# Mutating a nanobody against a kinesin light chain

The target is kinesin light chain from Triparma laevis f. longispina, possibly a single domain of it.

Target sequence: MGKTHPDTLATVESLAIAYKAQKDYEKAEELYERALEGYEAQFGKDHEDTKRCAKNFKLCLKVSGNSERLAALISSYPGLVD

Starting nanobody, numbered sequentially along the chain: QVQLVESGGGSVQAGGSLRLSCAASGYTIRYMTMGWFRQAPGKEREGVAALRVHKGRTYYADSVKGRFTVSLDNAKNTVYLQMNSLKPEDTALYYCAARGLLVSDRLTAEVYDYWGQGTQVTVSA

The two are predicted to dock like this:
Amino acid sequence: MGKTHPDTLATVESLAIAYKAQKDYEKAEELYERALEGYEAQFGKDHEDTKRCAKNFKLCLKVSGNSERLAALISSYPGLVD
Amino acid sequence: QVQLVESGGGSVQAGGSLRLSCAASGYTIRYMTMGWFRQAPGKEREGVAALRVHKGRTYYADSVKGRFTVSLDNAKNTVYLQMNSLKPEDTALYYCAARGLLVSDRLTAEVYDYWGQGTQVTVSA
């Protein structure tokens, strides 16, 4: 399964959601980051799917309380502040 | 906002060594990707090395593998580029760059959001 194929990216993001639900935030955060990297590489930072993934990653980081990683996400996606 | 300040550039003879520093402020660099780029006169800016800080993963251009090493000092929020066995073709203005999180093409300048002003490295024959 290629990590940049659109179906592969959606699968990786779905795994992140499942790990978040299990409160395995370390795995969830790694998978969200991997998905976001793939969406950005395939579609660019401004694409609808990329922005949706970044917003979902932000929500995960807020729940997990990983403020350093949240700050790093926002530094690359400043629109998430609002 | 990340602010990046490079230092450590200078002139050396071929075969010599230099260590560049990139001091970061505004954010802790733990979850950032840090890159080193260089631009020689009349050439496009090219990626030299990168570090995914949180993972400790390093990436190098083929032209510098085995000669250049990226390292980290977490306490100083600083990344280093150790340049050994320098050649005249390494002469360039060297830039530190940063991006939040992981990027897929780590040696491509367009994926980086924050840039230092650069430090000159000159290698004489």

All structures and binding effects here are computed predictions, not experimental measurements.

## Round 1: S104->A

The binder's S104, in CDR3, lies against the target's E37 and hydrogen-bonds to it through the backbone. Would S104->A strengthen the grip?

Result: Yes, predicted binding strengthens greatly, and this becomes the running best.

A104 only grazes the target's E37 and A41. The binder's R52 gains a salt bridge to E37, while its D113 loses one to the target's K45 and its Y114 loses a hydrogen bond. The interface may have settled differently, but these trades don't explain so large a gain.

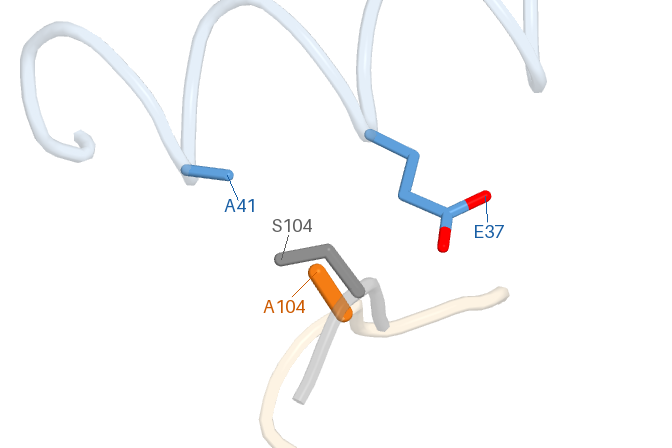
S104->A beside the target's E37 and A41, with the old side chain gray, the new one orange and target residues blue. Only one of the repeated predictions is pictured each time, with dashes for its possible hydrogen bonds; the discussion ignores those that don't recur across predictions.

## Round 2: Y31->T and Y114->Q

The binder's Y31, in CDR1, hydrogen-bonds to the target's N66 and rests against N66, E68 and R69. Its Y114, in CDR3, touches the target's S75. How does the double variant compare with the running best?

Result: It is predicted to bind far more weakly, and is dropped.

No reliable bound structure emerges. Two aromatic rings go at once, so neither mutation can be blamed from this round alone.

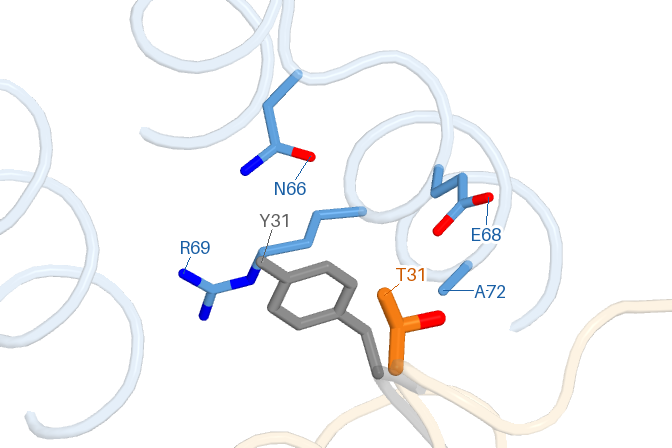
Y31->T near the target's N66, E68, R69 and A72.

## Round 3: D113->I

The binder's D113, in CDR3, now only brushes the target's K45, S75 and S76. What is the likely effect of D113->I?

Result: Likely a large loss in predicted binding, so D113 stays.

I113 sits against the target's S76. The binder's R52 gains a salt bridge to the target's E33, but L101 loses contact with E33 and L102 loses its backbone hydrogen bond there. A branched hydrophobic residue may shift CDR3 unfavorably.

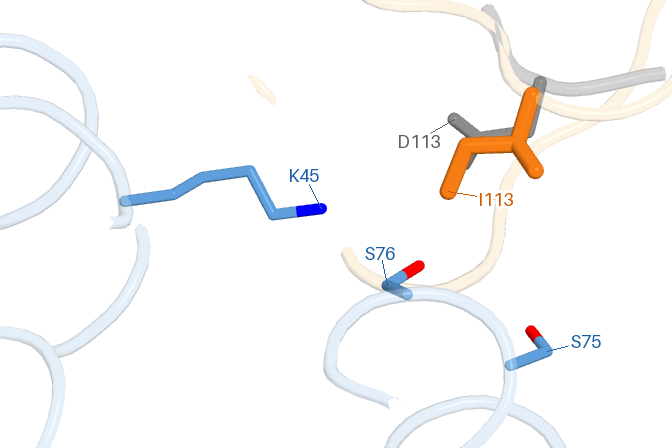
D113->I near the target's K45, S75 and S76.

## Round 4: Y31->T

This time the binder's Y31 changes alone, giving up the ring that meets the target's N66, E68 and R69. What should we expect?

Result: Binding is expected to diminish sharply, and the running best stands.

The model cannot place the binder with confidence, so this mutation suffices for a loss like round 2's. Threonine has a hydroxyl, but is probably too short to cover the same patch.

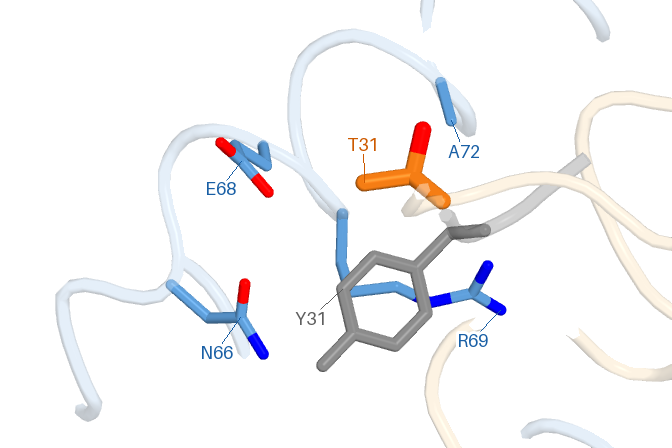
Y31->T with the target's N66, E68, R69 and A72.

## Round 5: Y31->Q

Glutamine is longer than threonine and can also form hydrogen bonds. Would putting it in place of the binder's Y31, against the target's N66, E68 and R69, tighten the grip?

Result: No, the predicted grip is much weaker, and Y31 stays.

Again the binding geometry is uncertain. With two polar replacements faring poorly, tyrosine's broad, flat ring seems to matter.

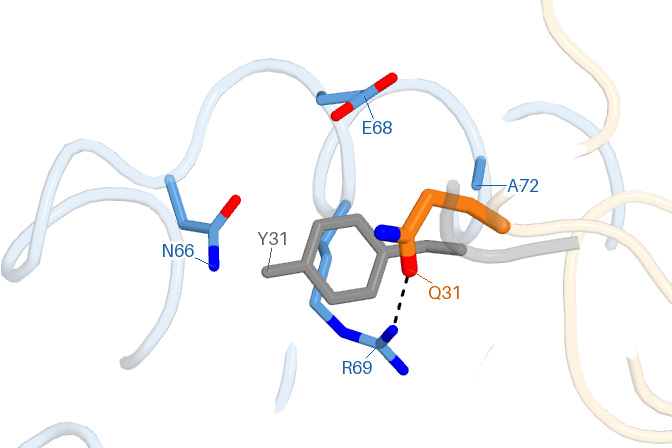
Y31->Q beside the target's N66, E68, R69 and A72.

## Round 6: T28->N and R99->T

The binder's T28, in CDR1, touches and hydrogen-bonds to the target's E68. Its R99, in CDR3, forms a salt bridge with the target's E40 and a hydrogen bond with S76, despite the like charge of K45 nearby. How does this variant compare?

Result: Modelled binding is far weaker, and neither mutation is kept.

N28 still touches E68 without the hydrogen bond, and T99 hardly reaches S76. Despite new contacts elsewhere, the binder's Y31 also lets go of the target's N66. The missing salt bridge is a plausible cause, though the pair cannot isolate it.

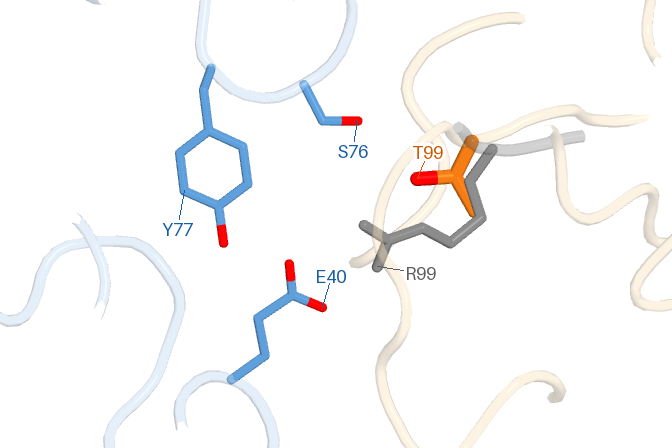
R99->T near the target's E40, S76 and Y77.

## Round 7: R99->K

Lysine retains the positive charge with which the binder's R99 meets the target's E40, next to its hydrogen bond with S76. What is the likely effect?

Result: Likely a steep loss in computed binding, so R99 stays.

K99 makes no lasting contact, and the binder's Y27, Y31 and L102 each lose an interaction. Charge alone appears insufficient: arginine's longer reach and forked guanidinium group probably let it engage E40 and S76 together.

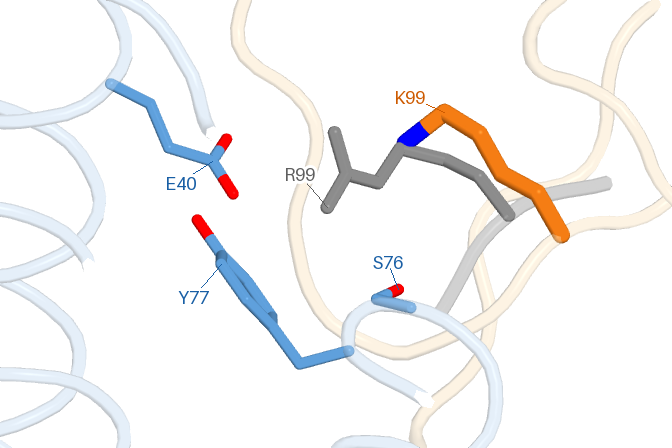
R99->K with the target's E40, S76 and Y77.

## Round 8: Y31->V and L101->Y

The binder's Y31 covers the target's N66, E68 and R69, while its L101, in CDR3, nestles among the target's E33, F57, A72 and L73. What is the expected effect of changing both?

Result: Binding is expected to fall a long way, and both are discarded.

There is no trustworthy complex to inspect. Tyrosine might crowd the largely hydrophobic site at 101, but losing Y31 could account for the whole result.

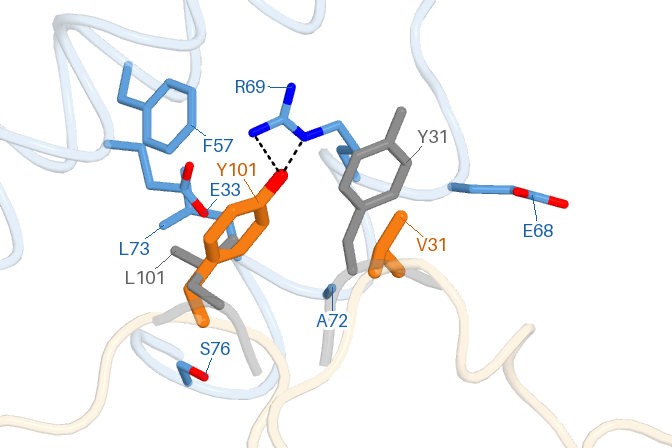
L101->Y and Y31->V among the target's E33, F57, E68, R69, A72 and L73.

## Round 9: R30->D and G100->R

The binder's R30, in CDR1, skims the target's E68, and its G100, in CDR3, makes a backbone hydrogen bond to the target's S76. Would these mutations strengthen the hold?

Result: No, the predicted hold weakens greatly, and the running best is unchanged.

The model settles on no convincing arrangement. Aspartate could repel E68, and arginine may not fit where glycine lets the backbone approach the target's helix. Either or both could be responsible.

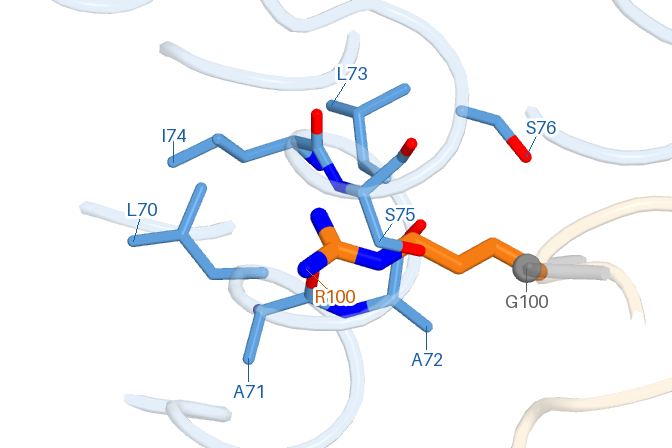
G100->R, laid onto the earlier design's pose, along the target's L70 to S76.

## Round 10: M32->F and H54->S

The binder's M32, in CDR1, makes glancing contact with the target's S75. Its H54, in CDR2, hydrogen-bonds to the target's R69. How does the variant bind compared with the running best?

Result: It is predicted to bind more tightly, and both mutations carry forward.

F32 lies against the target's A72 and S75, while S54 has no steady partner. A rigid ring may cover those small helix residues better than methionine, although the two mutations share the credit.

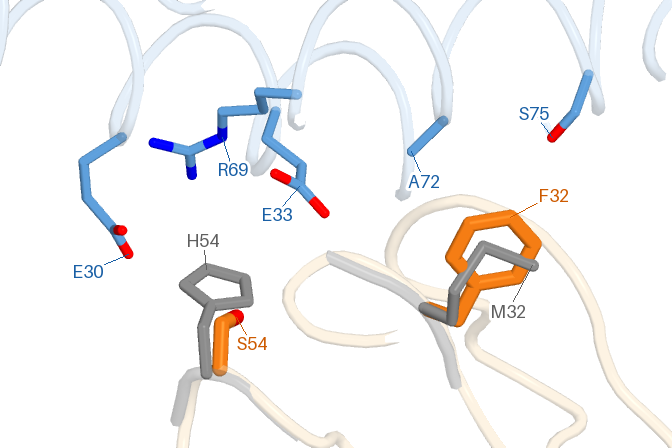
M32->F and H54->S near the target's E30, E33, R69, A72 and S75.

## Round 11: R99->N and V103->T

The binder's R99 links the target's E40 and S76, and its V103, also in CDR3, lightly touches the target's E37 and E40. What is the likely effect of this pair?

Result: Likely a large loss in predicted affinity, so neither is kept.

No dependable bound structure is found. Short, neutral asparagine cannot form arginine's salt bridge, which fits the earlier rounds, but the part played by V103->T is unknown.

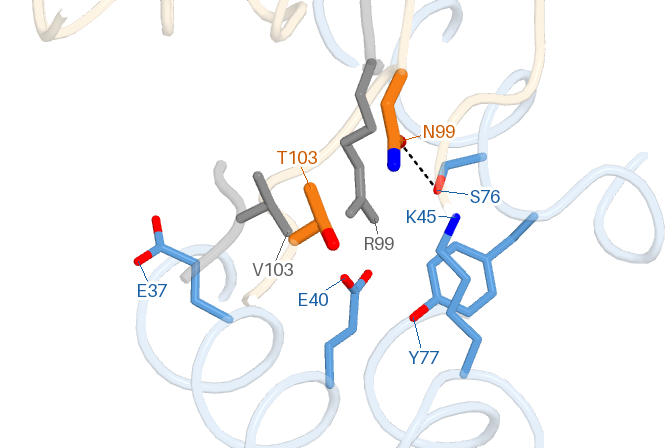
R99->N and V103->T near the target's E37, E40, K45 and S76.

## Round 12: Y27->H and R52->S

The binder's Y27, in CDR1, rests on the target's A71 and S75. Its R52, in CDR2, forms a salt bridge with the target's E37. What should we expect from replacing both?

Result: The pair is expected to enhance binding, and joins the running best.

H27 just grazes A71, and S52 makes no consistent contact. However, the binder's R106 now forms a salt bridge with E37, and its L102 gains contact there. Removing R52 may let CDR3 take over that glutamate, though neither mutation is tested alone.

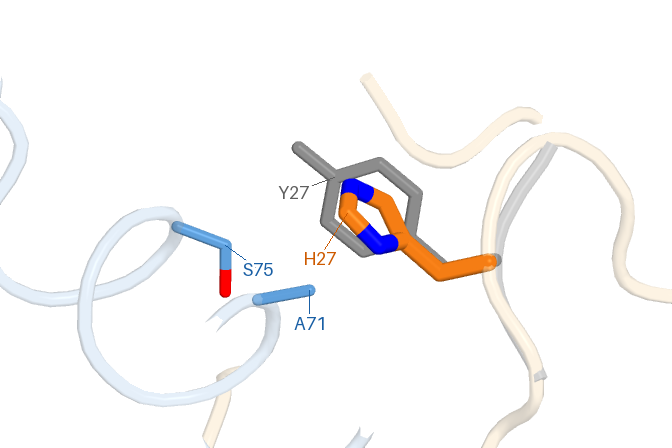
Y27->H beside the target's A71 and S75.

## Round 13: R99->E

This mutation reverses the charge of the binder's R99, which bonds to the target's E40 and S76 and sits near the positive K45. Would it strengthen binding?

Result: No, predicted binding is far weaker, and arginine stays.

The model gives no credible placement. Glutamate might suit K45, but it would face a like charge at E40 and, as with the other replacements, lacks the guanidinium group.

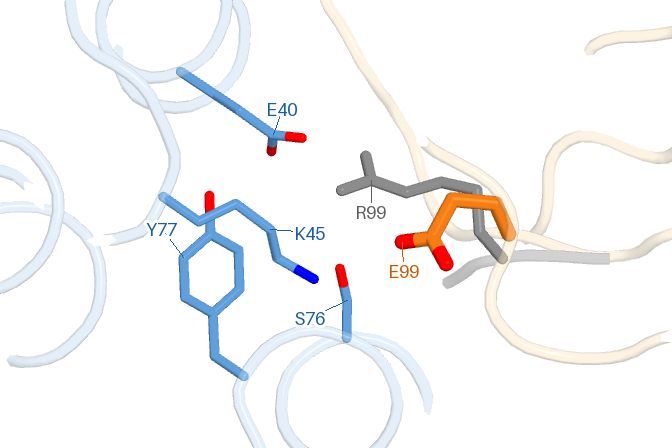
R99->E, laid onto the earlier design's pose, near the target's E40, K45, S76 and Y77.

## Round 14: H27->Y and L102->S

The binder's H27, barely in contact with the target's A71, reverts to tyrosine. Its L102, in CDR3, lies against the target's E33 and E37, with a backbone hydrogen bond to E33. How does this variant compare?

Result: It is modelled to bind much more weakly, and is set aside.

Y27 regains the target's A71 and S75, and S102 keeps the E33 contacts while hydrogen-bonding to E37. Yet the binder's L101 slips from the target's A72 and L73 toward L36, and its R99 loses the bond to S76. Leucine at 102 may help seat CDR3, but the reversion could also contribute.

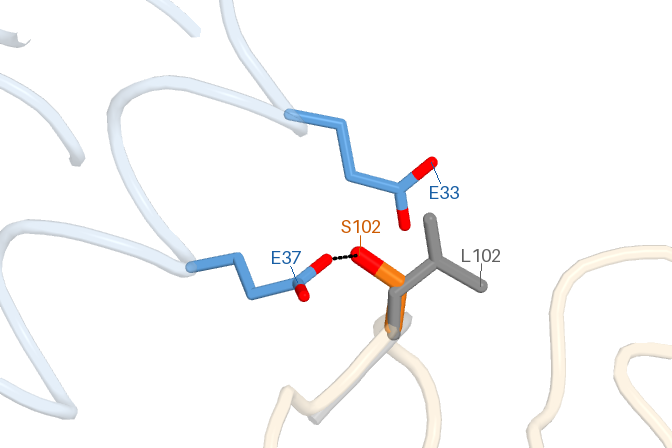
L102->S beside the target's E33 and E37.

## Round 15: F32->L

The binder's F32 now rests on the target's A72. What is the likely effect of leucine, which is also hydrophobic but smaller?

Result: Likely a large drop in computed binding, so F32 stays.

L32 scarcely reaches A72. Methionine also made only light contact from this position, suggesting that the ring's size and shape matter beyond hydrophobicity.

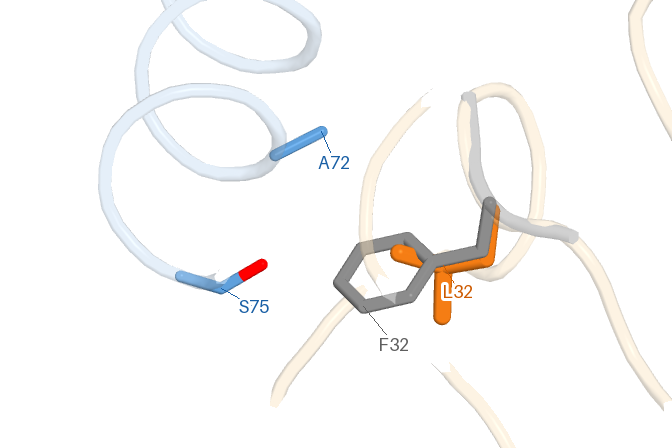
F32->L near the target's A72 and S75.

## Round 16: A104->K and Y114->S

The binder's A104 brushes the target's E37 and A41, and its Y114 lies against the target's S75. What is the expected effect on binding?

Result: Essentially no change is expected, and the running best stands.

K104 settles against E37 and A41, S114 loses steady contact, and the binder's T28 gains a hydrogen bond to the target's E68. Both positions may be tolerant, or a gain and a loss may cancel.

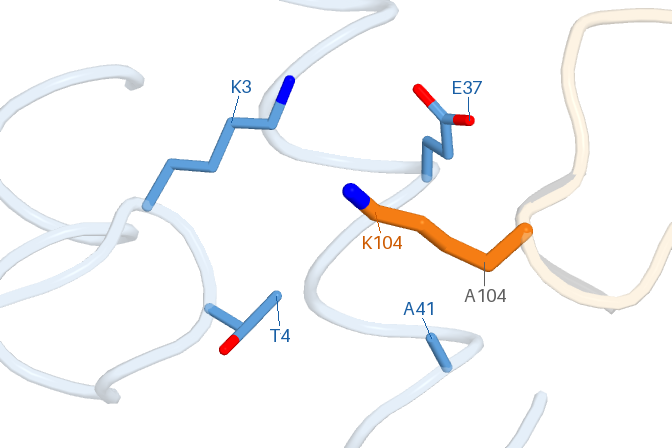
A104->K near the target's K3, T4, E37 and A41.

## The best design

The best design comes from round 12 and carries Y27->H, M32->F, R52->S, H54->S and S104->A. It is predicted to bind far better than the start, with a confidently modelled interface.

Final sequence: QVQLVESGGGSVQAGGSLRLSCAASGHTIRYFTMGWFRQAPGKEREGVAALSVSKGRTYYADSVKGRFTVSLDNAKNTVYLQMNSLKPEDTALYYCAARGLLVADRLTAEVYDYWGQGTQVTVSA

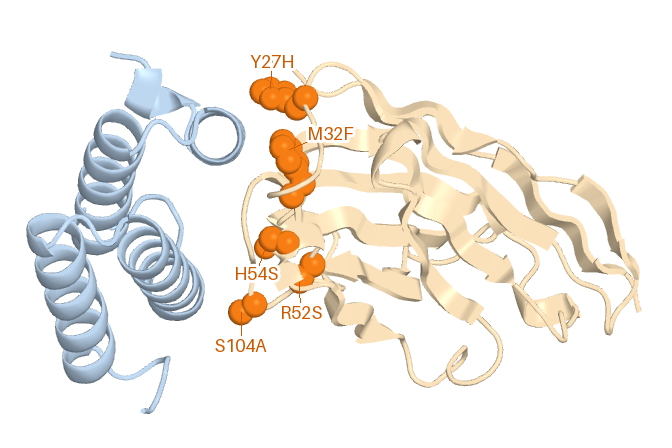
The final complex, with the target pale blue, the binder pale orange and side chains that differ from the start as orange spheres.

## What this target wants

In the binder's CDR1, the predictions favor two aromatic residues: Y31 across the target's N66, E68 and R69, and F32 on its A72. In CDR3 they favor R99, which reaches the target's E40 and S76. These three have the clearest support, from single mutations.

The binder's L101 fills the site among the target's E33, F57, A72 and L73, and its L102 covers E33 and E37. Leucine looks preferable at both, as does glycine at 100, though these were changed only in pairs. Positive side chains complete the interface, with the binder's K55 meeting the target's E30 and its R106 meeting E37. Alanine is favored over serine at binder position 104.

The predictions argue against smaller side chains at 31 or 32, isoleucine at 113, and replacing R99, even with lysine. They also caution against preserving every polar contact, since each improvement gave up a hydrogen bond or salt bridge.